Student: The target is a protein of the polyketide cyclase / dehydrase and lipid transport family, or possibly one domain of it: MKKISISFELPTVSMPHKIWPYFTDFSLRKLWETDLEEFTITGEMKSGVNGLFKLENMPAMKVVLSTVLINRELTERFDIPDIGALFFSHQIIEYSDNKYAIKAVIELEPTVELSNKVCYDFLKNISNDIIDKAFLLKELVEK

The starting binder is a nanobody: QVQLQESGGGLVQAGGSLRLSCAASGNTLRTYFMGWYRQAPGKEREFVAAILWGGATLYADSVKGRFTISRDNAKNTVYLQMNSLKPEDTAVYYCASLNEGYWGQGTQVTVSS

Computed backbone of the complex, before any changes:
Amino acid sequence: MKKISISFELPTVSMPHKIWPYFTDFSLRKLWETDLEEFTITGEMKSGVNGLFKLENMPAMKVVLSTVLINRELTERFDIPDIGALFFSHQIIEYSDNKYAIKAVIELEPTVELSNKVCYDFLKNISNDIIDKAFLLKELVEK
Amino acid sequence: QVQLQESGGGLVQAGGSLRLSCAASGNTLRTYFMGWYRQAPGKEREFVAAILWGGATLYADSVKGRFTISRDNAKNTVYLQMNSLKPEDTAVYYCASLNEGYWGQGTQVTVSS
């Protein structure tokens, strides 16, 4: 199955356990995802749980937390009817010597035939907002 | 709530052009993920084109280079410009929000040879 993605990393001195609540706790997440209006789940915080995600001036969207690895990865899947799935993955990367990074991965998994150029142009256009929010997150977790 | 109304369908000869419109009422479409889908008799509904975050567009390979999705925020309307039409493009075309919110009633496009 075809998957097209863009990713970036921001180095950080902050520890994974300090960063992780900013992915999963609404009040902390809203500090860096400032247009967030709702992020609720319908069960325990674990892989496969369903939820609702709403940004300002957008419809509420059903979300599946497709990967929940505590202090490592939160991946949010949004299904786009008859097109495929869009994944936003928030990751904490550990290098050697207690060096870390905040990594974002934006991935499209189409169920229809789409050229790589079309997919890539789409991912490029949505990455600007994600990059801006990642810089806010870095500032918050390094204070 | 968003209500969607398609228009612009009709009968056209192969090689011709049509522009479909999808007007919204009840809310602005500027930040919505919007798409066009079509369904020919005896076939499943299929994706045609979408306009998503920040104006990013996606096209099915069968229409790439011939169809263009766009929007006019002042008129709260999404368009599908269809050029170089083929008999295989004959279908009912639907405008929709991409999170299964609302669908229009559809507009018939018939391409004759």

How does it sit?

Tutor: All structures and outcomes here are computational predictions, untested by experiment, and numbering runs sequentially along each chain. The binder's CDR2 lies on a hydrophobic patch: W53 meets the target's M58, M61, L86 and F88, while L52, A56 and L58 gather around its helical F122. In the framework, F47 rests on target I83 and V112, and R45 forms a salt bridge with target D82.

Student: Taking that as the template, does L29->I/Y32->A/G54->F make a stronger or weaker binder?

Tutor: Stronger, as predicted, so this mutant becomes the template. G54 had no steady contact, whereas F54 lies against target L86, F88 and I126. Position 29 stays off the target, and 32 only grazes it. Burying the new ring is a plausible cause, though the swaps come together.

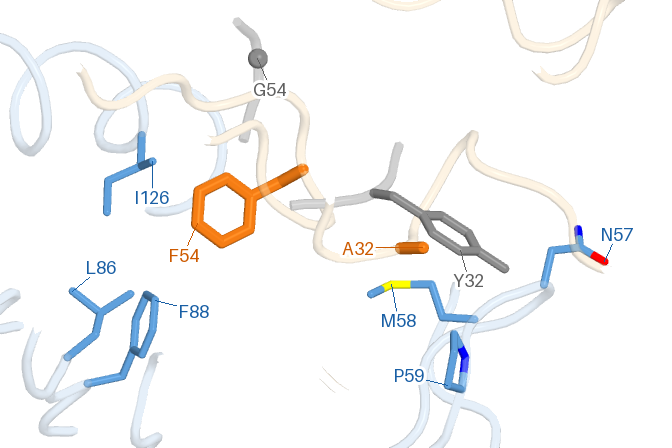
Y32->A and G54->F near target M58, P59, L86, F88 and I126, with old side chains gray, new ones orange and target residues blue. The close-ups each come from a single predicted structure, whose polar contacts are dashed; a bond that most other predictions lack is treated as absent in the text.

Student: Is R30->Y/L52->I/L58->T harmful or helpful?

Tutor: Very harmful, the prediction says, with no reliable binding arrangement left. In the template, CDR1's R30 merely brushes target N57, but L52 contacts target I80 and F122, and L58 contacts L114 and F122. Disturbing these leucines is the likelier problem.

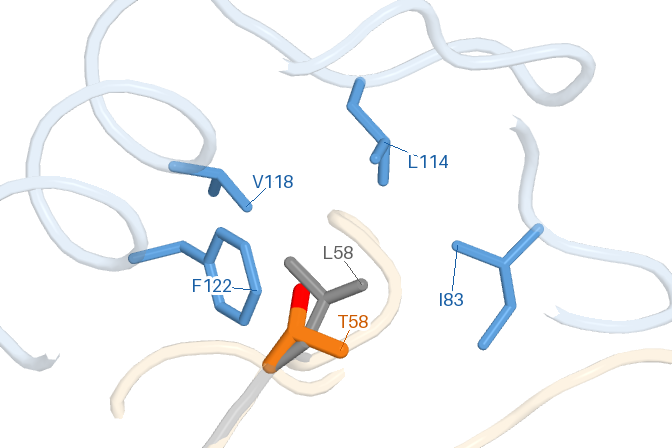
L58->T, overlaid on the earlier pose, near target I83, L114, V118 and F122.

Student: Does A32->L/N99->K/E100->L lose or gain affinity?

Tutor: It loses a great deal of predicted affinity and cannot be placed confidently. A32 only skims target M58 and P59, CDR3's N99 skims M61, and E100 has no lasting contact. Longer side chains may crowd this edge, but no single swap can be blamed.

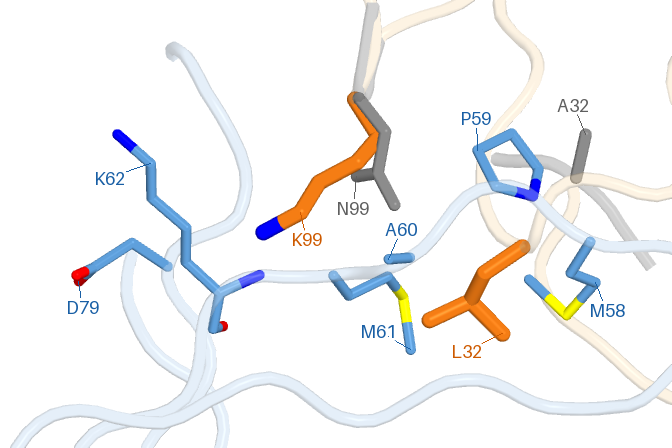
N99->K and A32->L, overlaid on the earlier pose, near target M58, P59, M61 and D79.

Student: Would L52->Y alone leave binding unaffected?

Tutor: No, computed binding drops sharply, and the placement becomes uncertain. Leucine sits against target I80 and F122, where a rigid ring with a polar tip probably fits poorly.

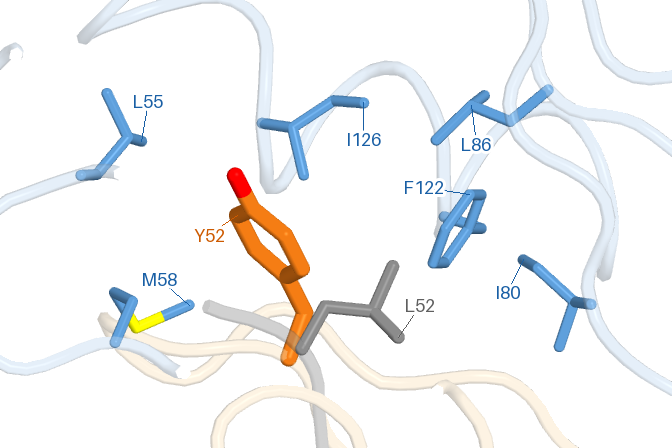
L52->Y near target L55, I80, L86 and F122.

Student: Would L58->Y be preferred over the template?

Tutor: No, the template is expected to bind far better. The binder's L58 nestles against target L114 and F122, and with tyrosine no convincing complex emerges. This spot, too, seems particular about shape.

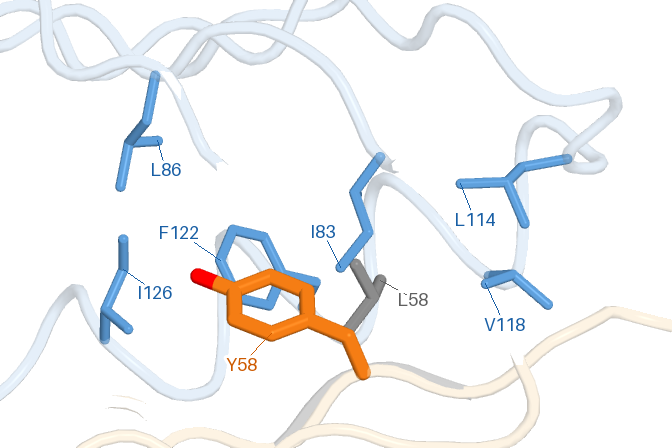
L58->Y, overlaid on the earlier pose, near target I83, L114, V118 and F122.

Student: Does F54->V impair binding?

Tutor: Yes, severely in the prediction, which finds no dependable pose. Short, branched valine probably cannot span target L86, F88 and I126 as the ring does. Since the starting design docks with glycine here, lost contact may be only part of it.

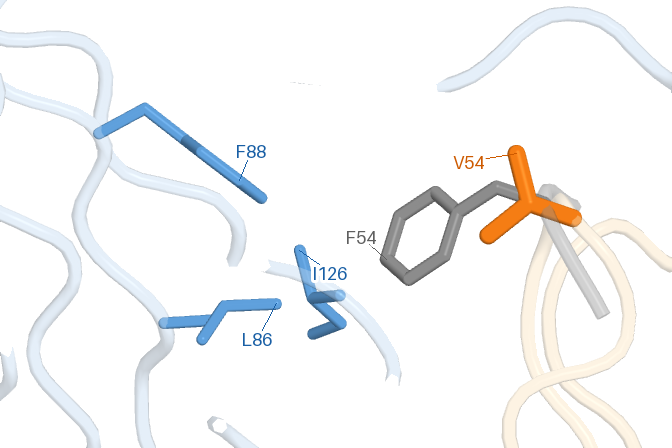
F54->V beside target L86, F88 and I126.

Student: Is the Y59->W mutant stronger or weaker?

Tutor: Much weaker, as modelled, with no trustworthy pose. The binder's Y59, in CDR2, hardly reaches target L114 and V118, so its contacts don't explain this. The larger ring might disturb the nanobody itself.

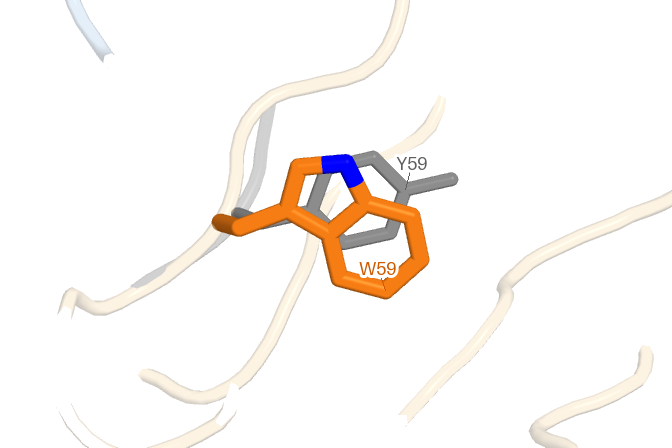
Y59->W, with no target residue close enough to draw.

Student: Does R30->L/G55->Y/N99->D help or harm?

Tutor: Neither, going by the prediction, so the template stays. The new side chains only graze the target: L30 at P59, Y55 at N125, and D99 at M61 and P81. Elsewhere, binder I29, F54 and L98 pick up target P59, M58 and I80 respectively, while F54 leaves F88 and I126. These changes may cancel.

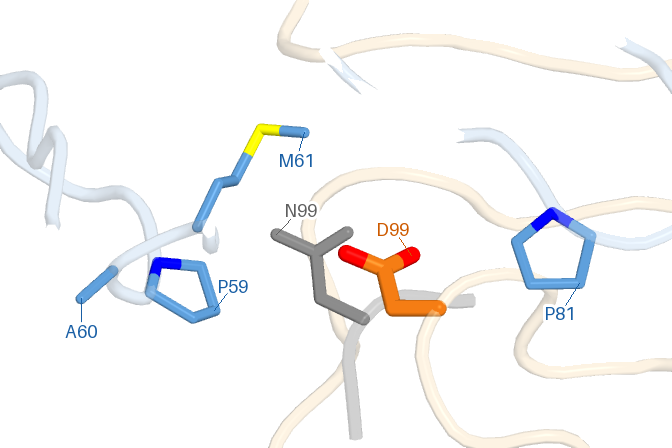
N99->D near target P59, A60, M61 and P81.

Student: Does N99->V gain or lose affinity?

Tutor: It gains predicted affinity and becomes the template. Asparagine barely met target M61, whereas valine settles against P59 and M61. Binder F33 also gains target M58 and P59, and T31 gains N57, although F54 loses F88. Closer packing along this edge may be the benefit in this setting.

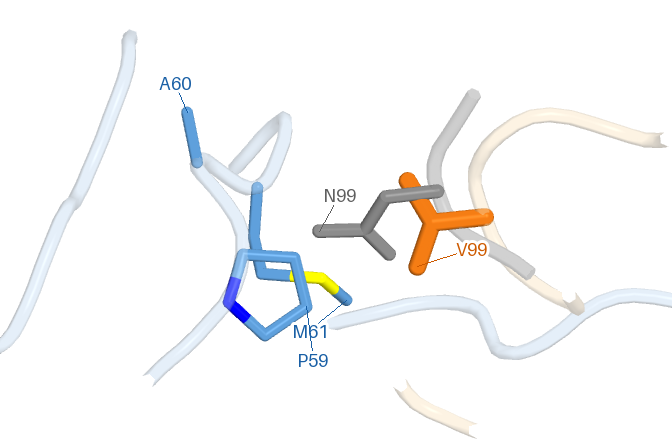
N99->V beside target P59, A60 and M61.

Student: Is binding unchanged by R30->S/F33->I/V99->D?

Tutor: No, modelled binding rises, and all three swaps carry forward. S30 is clear of the target, I33 trades F33's contacts with target M58 and P59 for I80 while keeping M61, and D99 only brushes P81. Binder F54 takes over target L86 and F88 from W53, and Y37 hydrogen-bonds to target D82. Valine at 99 is evidently dispensable, and the gain may come from this resettling.

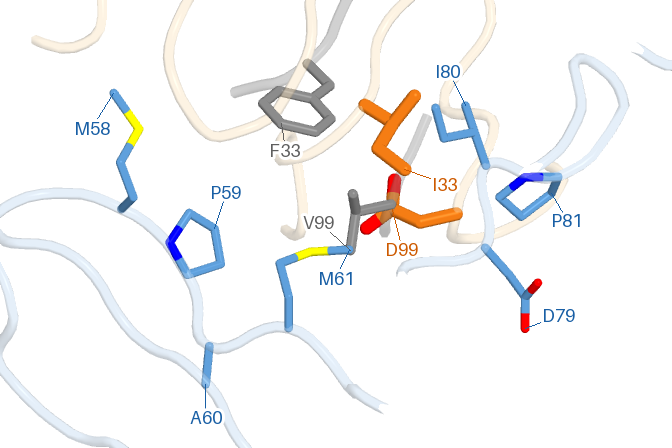
F33->I and V99->D near target M58, P59, M61, I80 and P81.

Student: Would L52->V/A56->Q/L58->A engage the target better than the template?

Tutor: No, it is predicted to do far worse, without a credible pose. Shortening both leucines probably leaves gaps around target F122, while glutamine puts a polar group where A56 touched target I126. Their separate effects are unknown.

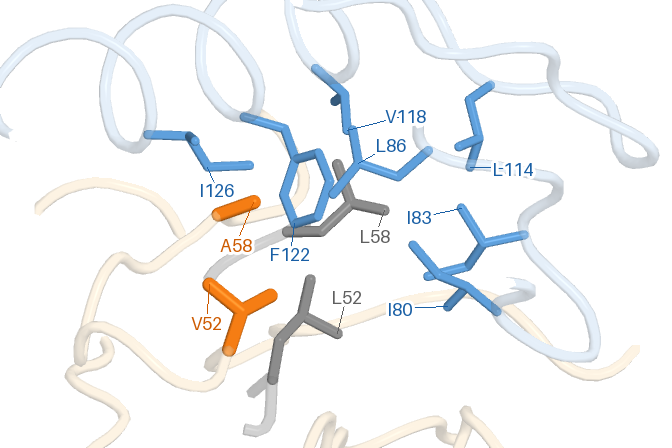
L58->A and L52->V near target I80, L114, F122 and I126.

Student: Does I33->N weaken binding?

Tutor: No, it improves computed binding, giving a new template. In CDR1, asparagine keeps isoleucine's contact with target I80 and gives up M61. The contacts don't explain the gain, but a large hydrophobic side chain seems unnecessary here.

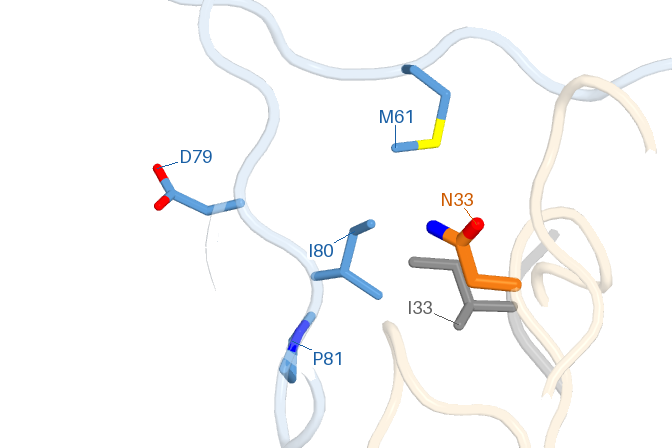
I33->N near target M61, D79, I80 and P81.

Student: Would you call L52->F/L58->E stronger or weaker?

Tutor: Far weaker by prediction, and its position on the target is unresolved. Phenylalanine may crowd target I80 and F122, and glutamate would bring a charge against greasy L114 and F122. Either could be responsible.

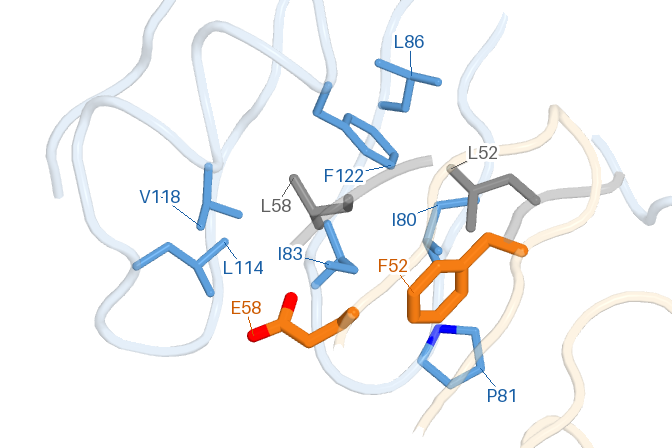
L52->F and L58->E near target I80, I83, L114 and F122.

Student: Is L52->M/F54->Y/L98->I helpful or harmful?

Tutor: Very harmful in the model, although it still docks. M52 keeps target I80 and F122. Y54 keeps I126 and hydrogen-bonds to target D129 and K133, but leaves L86 and F88. In CDR3, position 98 moves from target I83 to I80 and P81, and framework F47 loses target V112 and L114. The new hydrogen bonds apparently fail to repay the lost hydrophobic packing.

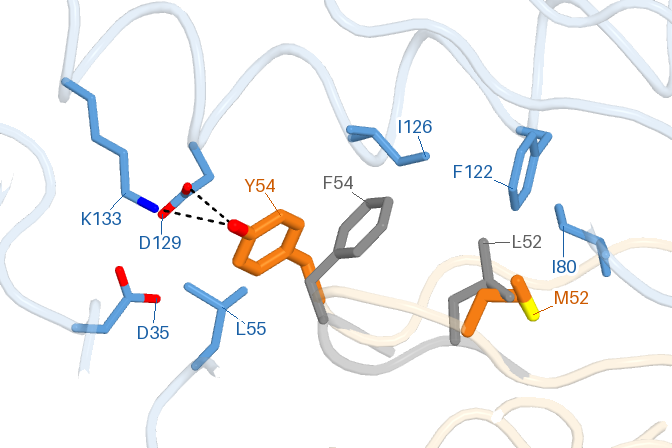
F54->Y and L52->M, with the old binder overlaid on the new pose, near target I80, F122, I126, D129 and K133.

Student: Does affinity go down or up with S30->V/Y59->F?

Tutor: Predicted affinity goes up, and this mutant becomes the template. Binder V30 rests on target P59, which serine only skimmed. Binder F59, like the tyrosine, scarcely touches target L114 and V118. Valine against proline is the visible gain, though neither swap is assessed alone.

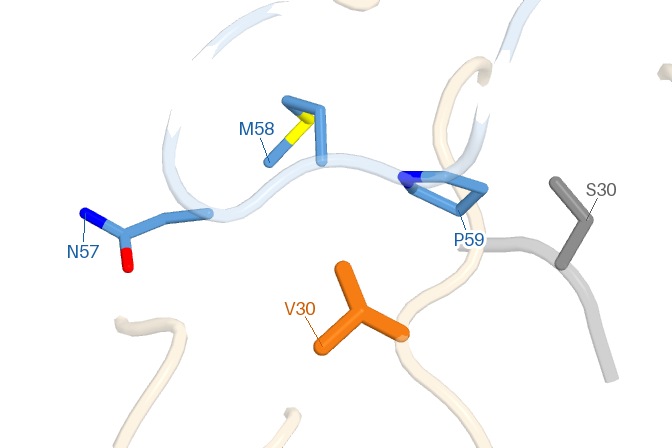
S30->V, with the old binder overlaid on the new pose, near target N57, M58 and P59.

Student: Would A32->F/F54->L/A56->V leave binding as it is?

Tutor: No, expected binding falls steeply, and no firm pose remains. A32 now sits against target P59 and M61, and A56 against F122, so larger residues may clash. Leucine also removes the ring lying on target L86, F88 and I126. Any of these could contribute.

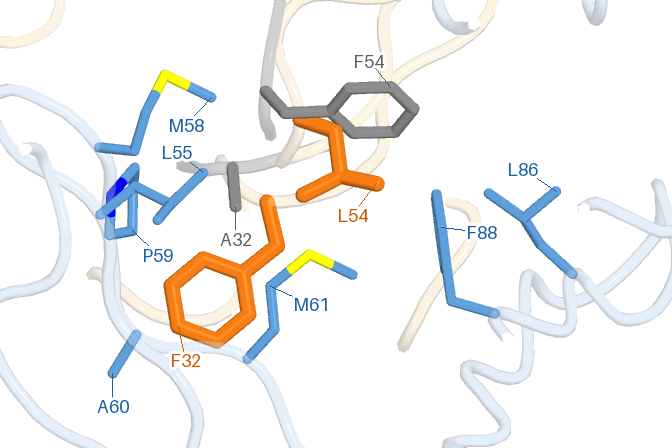
F54->L and A32->F near target P59, M61, L86 and F88.

Student: Is F54->P preferable to the template?

Tutor: No, the template binds far better in the prediction. Proline retains target F88 and I126 but misses L86. Binder L52 gains target I83 and binder L58 gains V118, yet Y37 loses its hydrogen bond to target D82, and F47 loses V112 and L114. Proline's constrained backbone may reshape CDR2 and shift the framework.

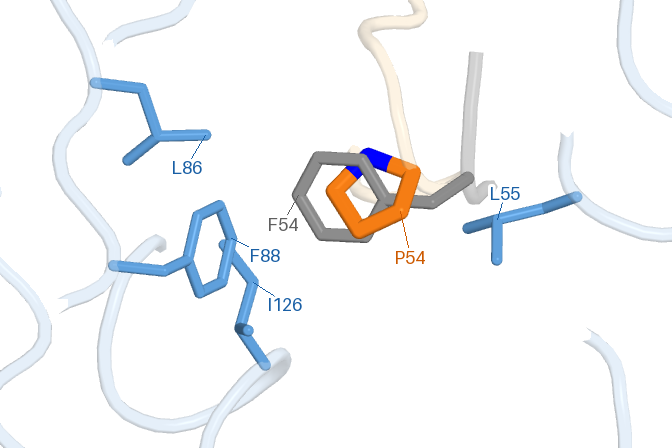
F54->P near target L55, L86, F88 and I126.

Student: Which design comes out best overall?

Tutor: The one carrying L29->I/R30->V/Y32->A/F33->N/G54->F/Y59->F/N99->D relative to the start. It is predicted to bind far better than the starting design, with a confidently modelled interface: QVQLQESGGGLVQAGGSLRLSCAASGNTIVTANMGWYRQAPGKEREFVAAILWFGATLFADSVKGRFTISRDNAKNTVYLQMNSLKPEDTAVYYCASLDEGYWGQGTQVTVSS

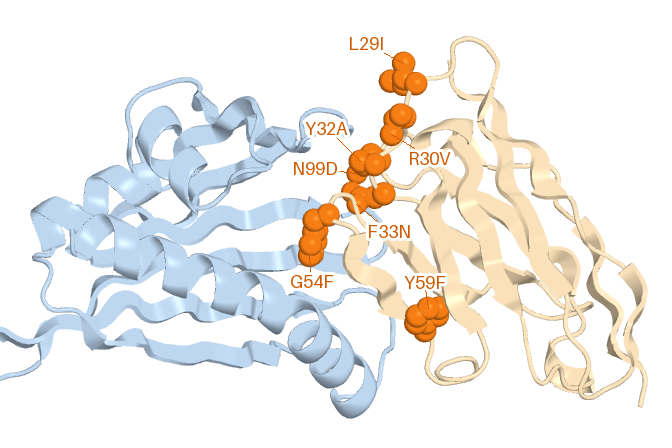
The whole final complex, with the target pale blue, the binder pale orange and side chains that differ from the start as orange spheres.

Student: So what does this target want from a binder?

Tutor: The predictions favor a closely fitted hydrophobic CDR2. That means leucines at 52 and 58 around target F122, with alanine at 56 alongside. W53 covers target L55, M61, F78, I80 and F88, and phenylalanine at 54 covers L86, F88 and I126.

In CDR1 they favor modest side chains: V30 on target P59, A32 on P59 and M61, and N33 on I80. In CDR3, L98 meets target I83, while 99 accepts valine or aspartate. The framework supports these with F47 on target I83, V112 and L114, and with hydrogen bonds from Y37 to target D82 and from D61 to target S115. Like W53, these framework residues are never varied, so their importance is inferred from contacts.

The predictions argue against tyrosine at binder position 52 or 58, valine or proline at 54, and tryptophan at 59. Other replacements of those leucines or F54, and bulkier residues at 32 or 56, fare badly in combinations and deserve caution. Above all, avoid giving up the hydrophobic fit, even for new hydrogen bonds.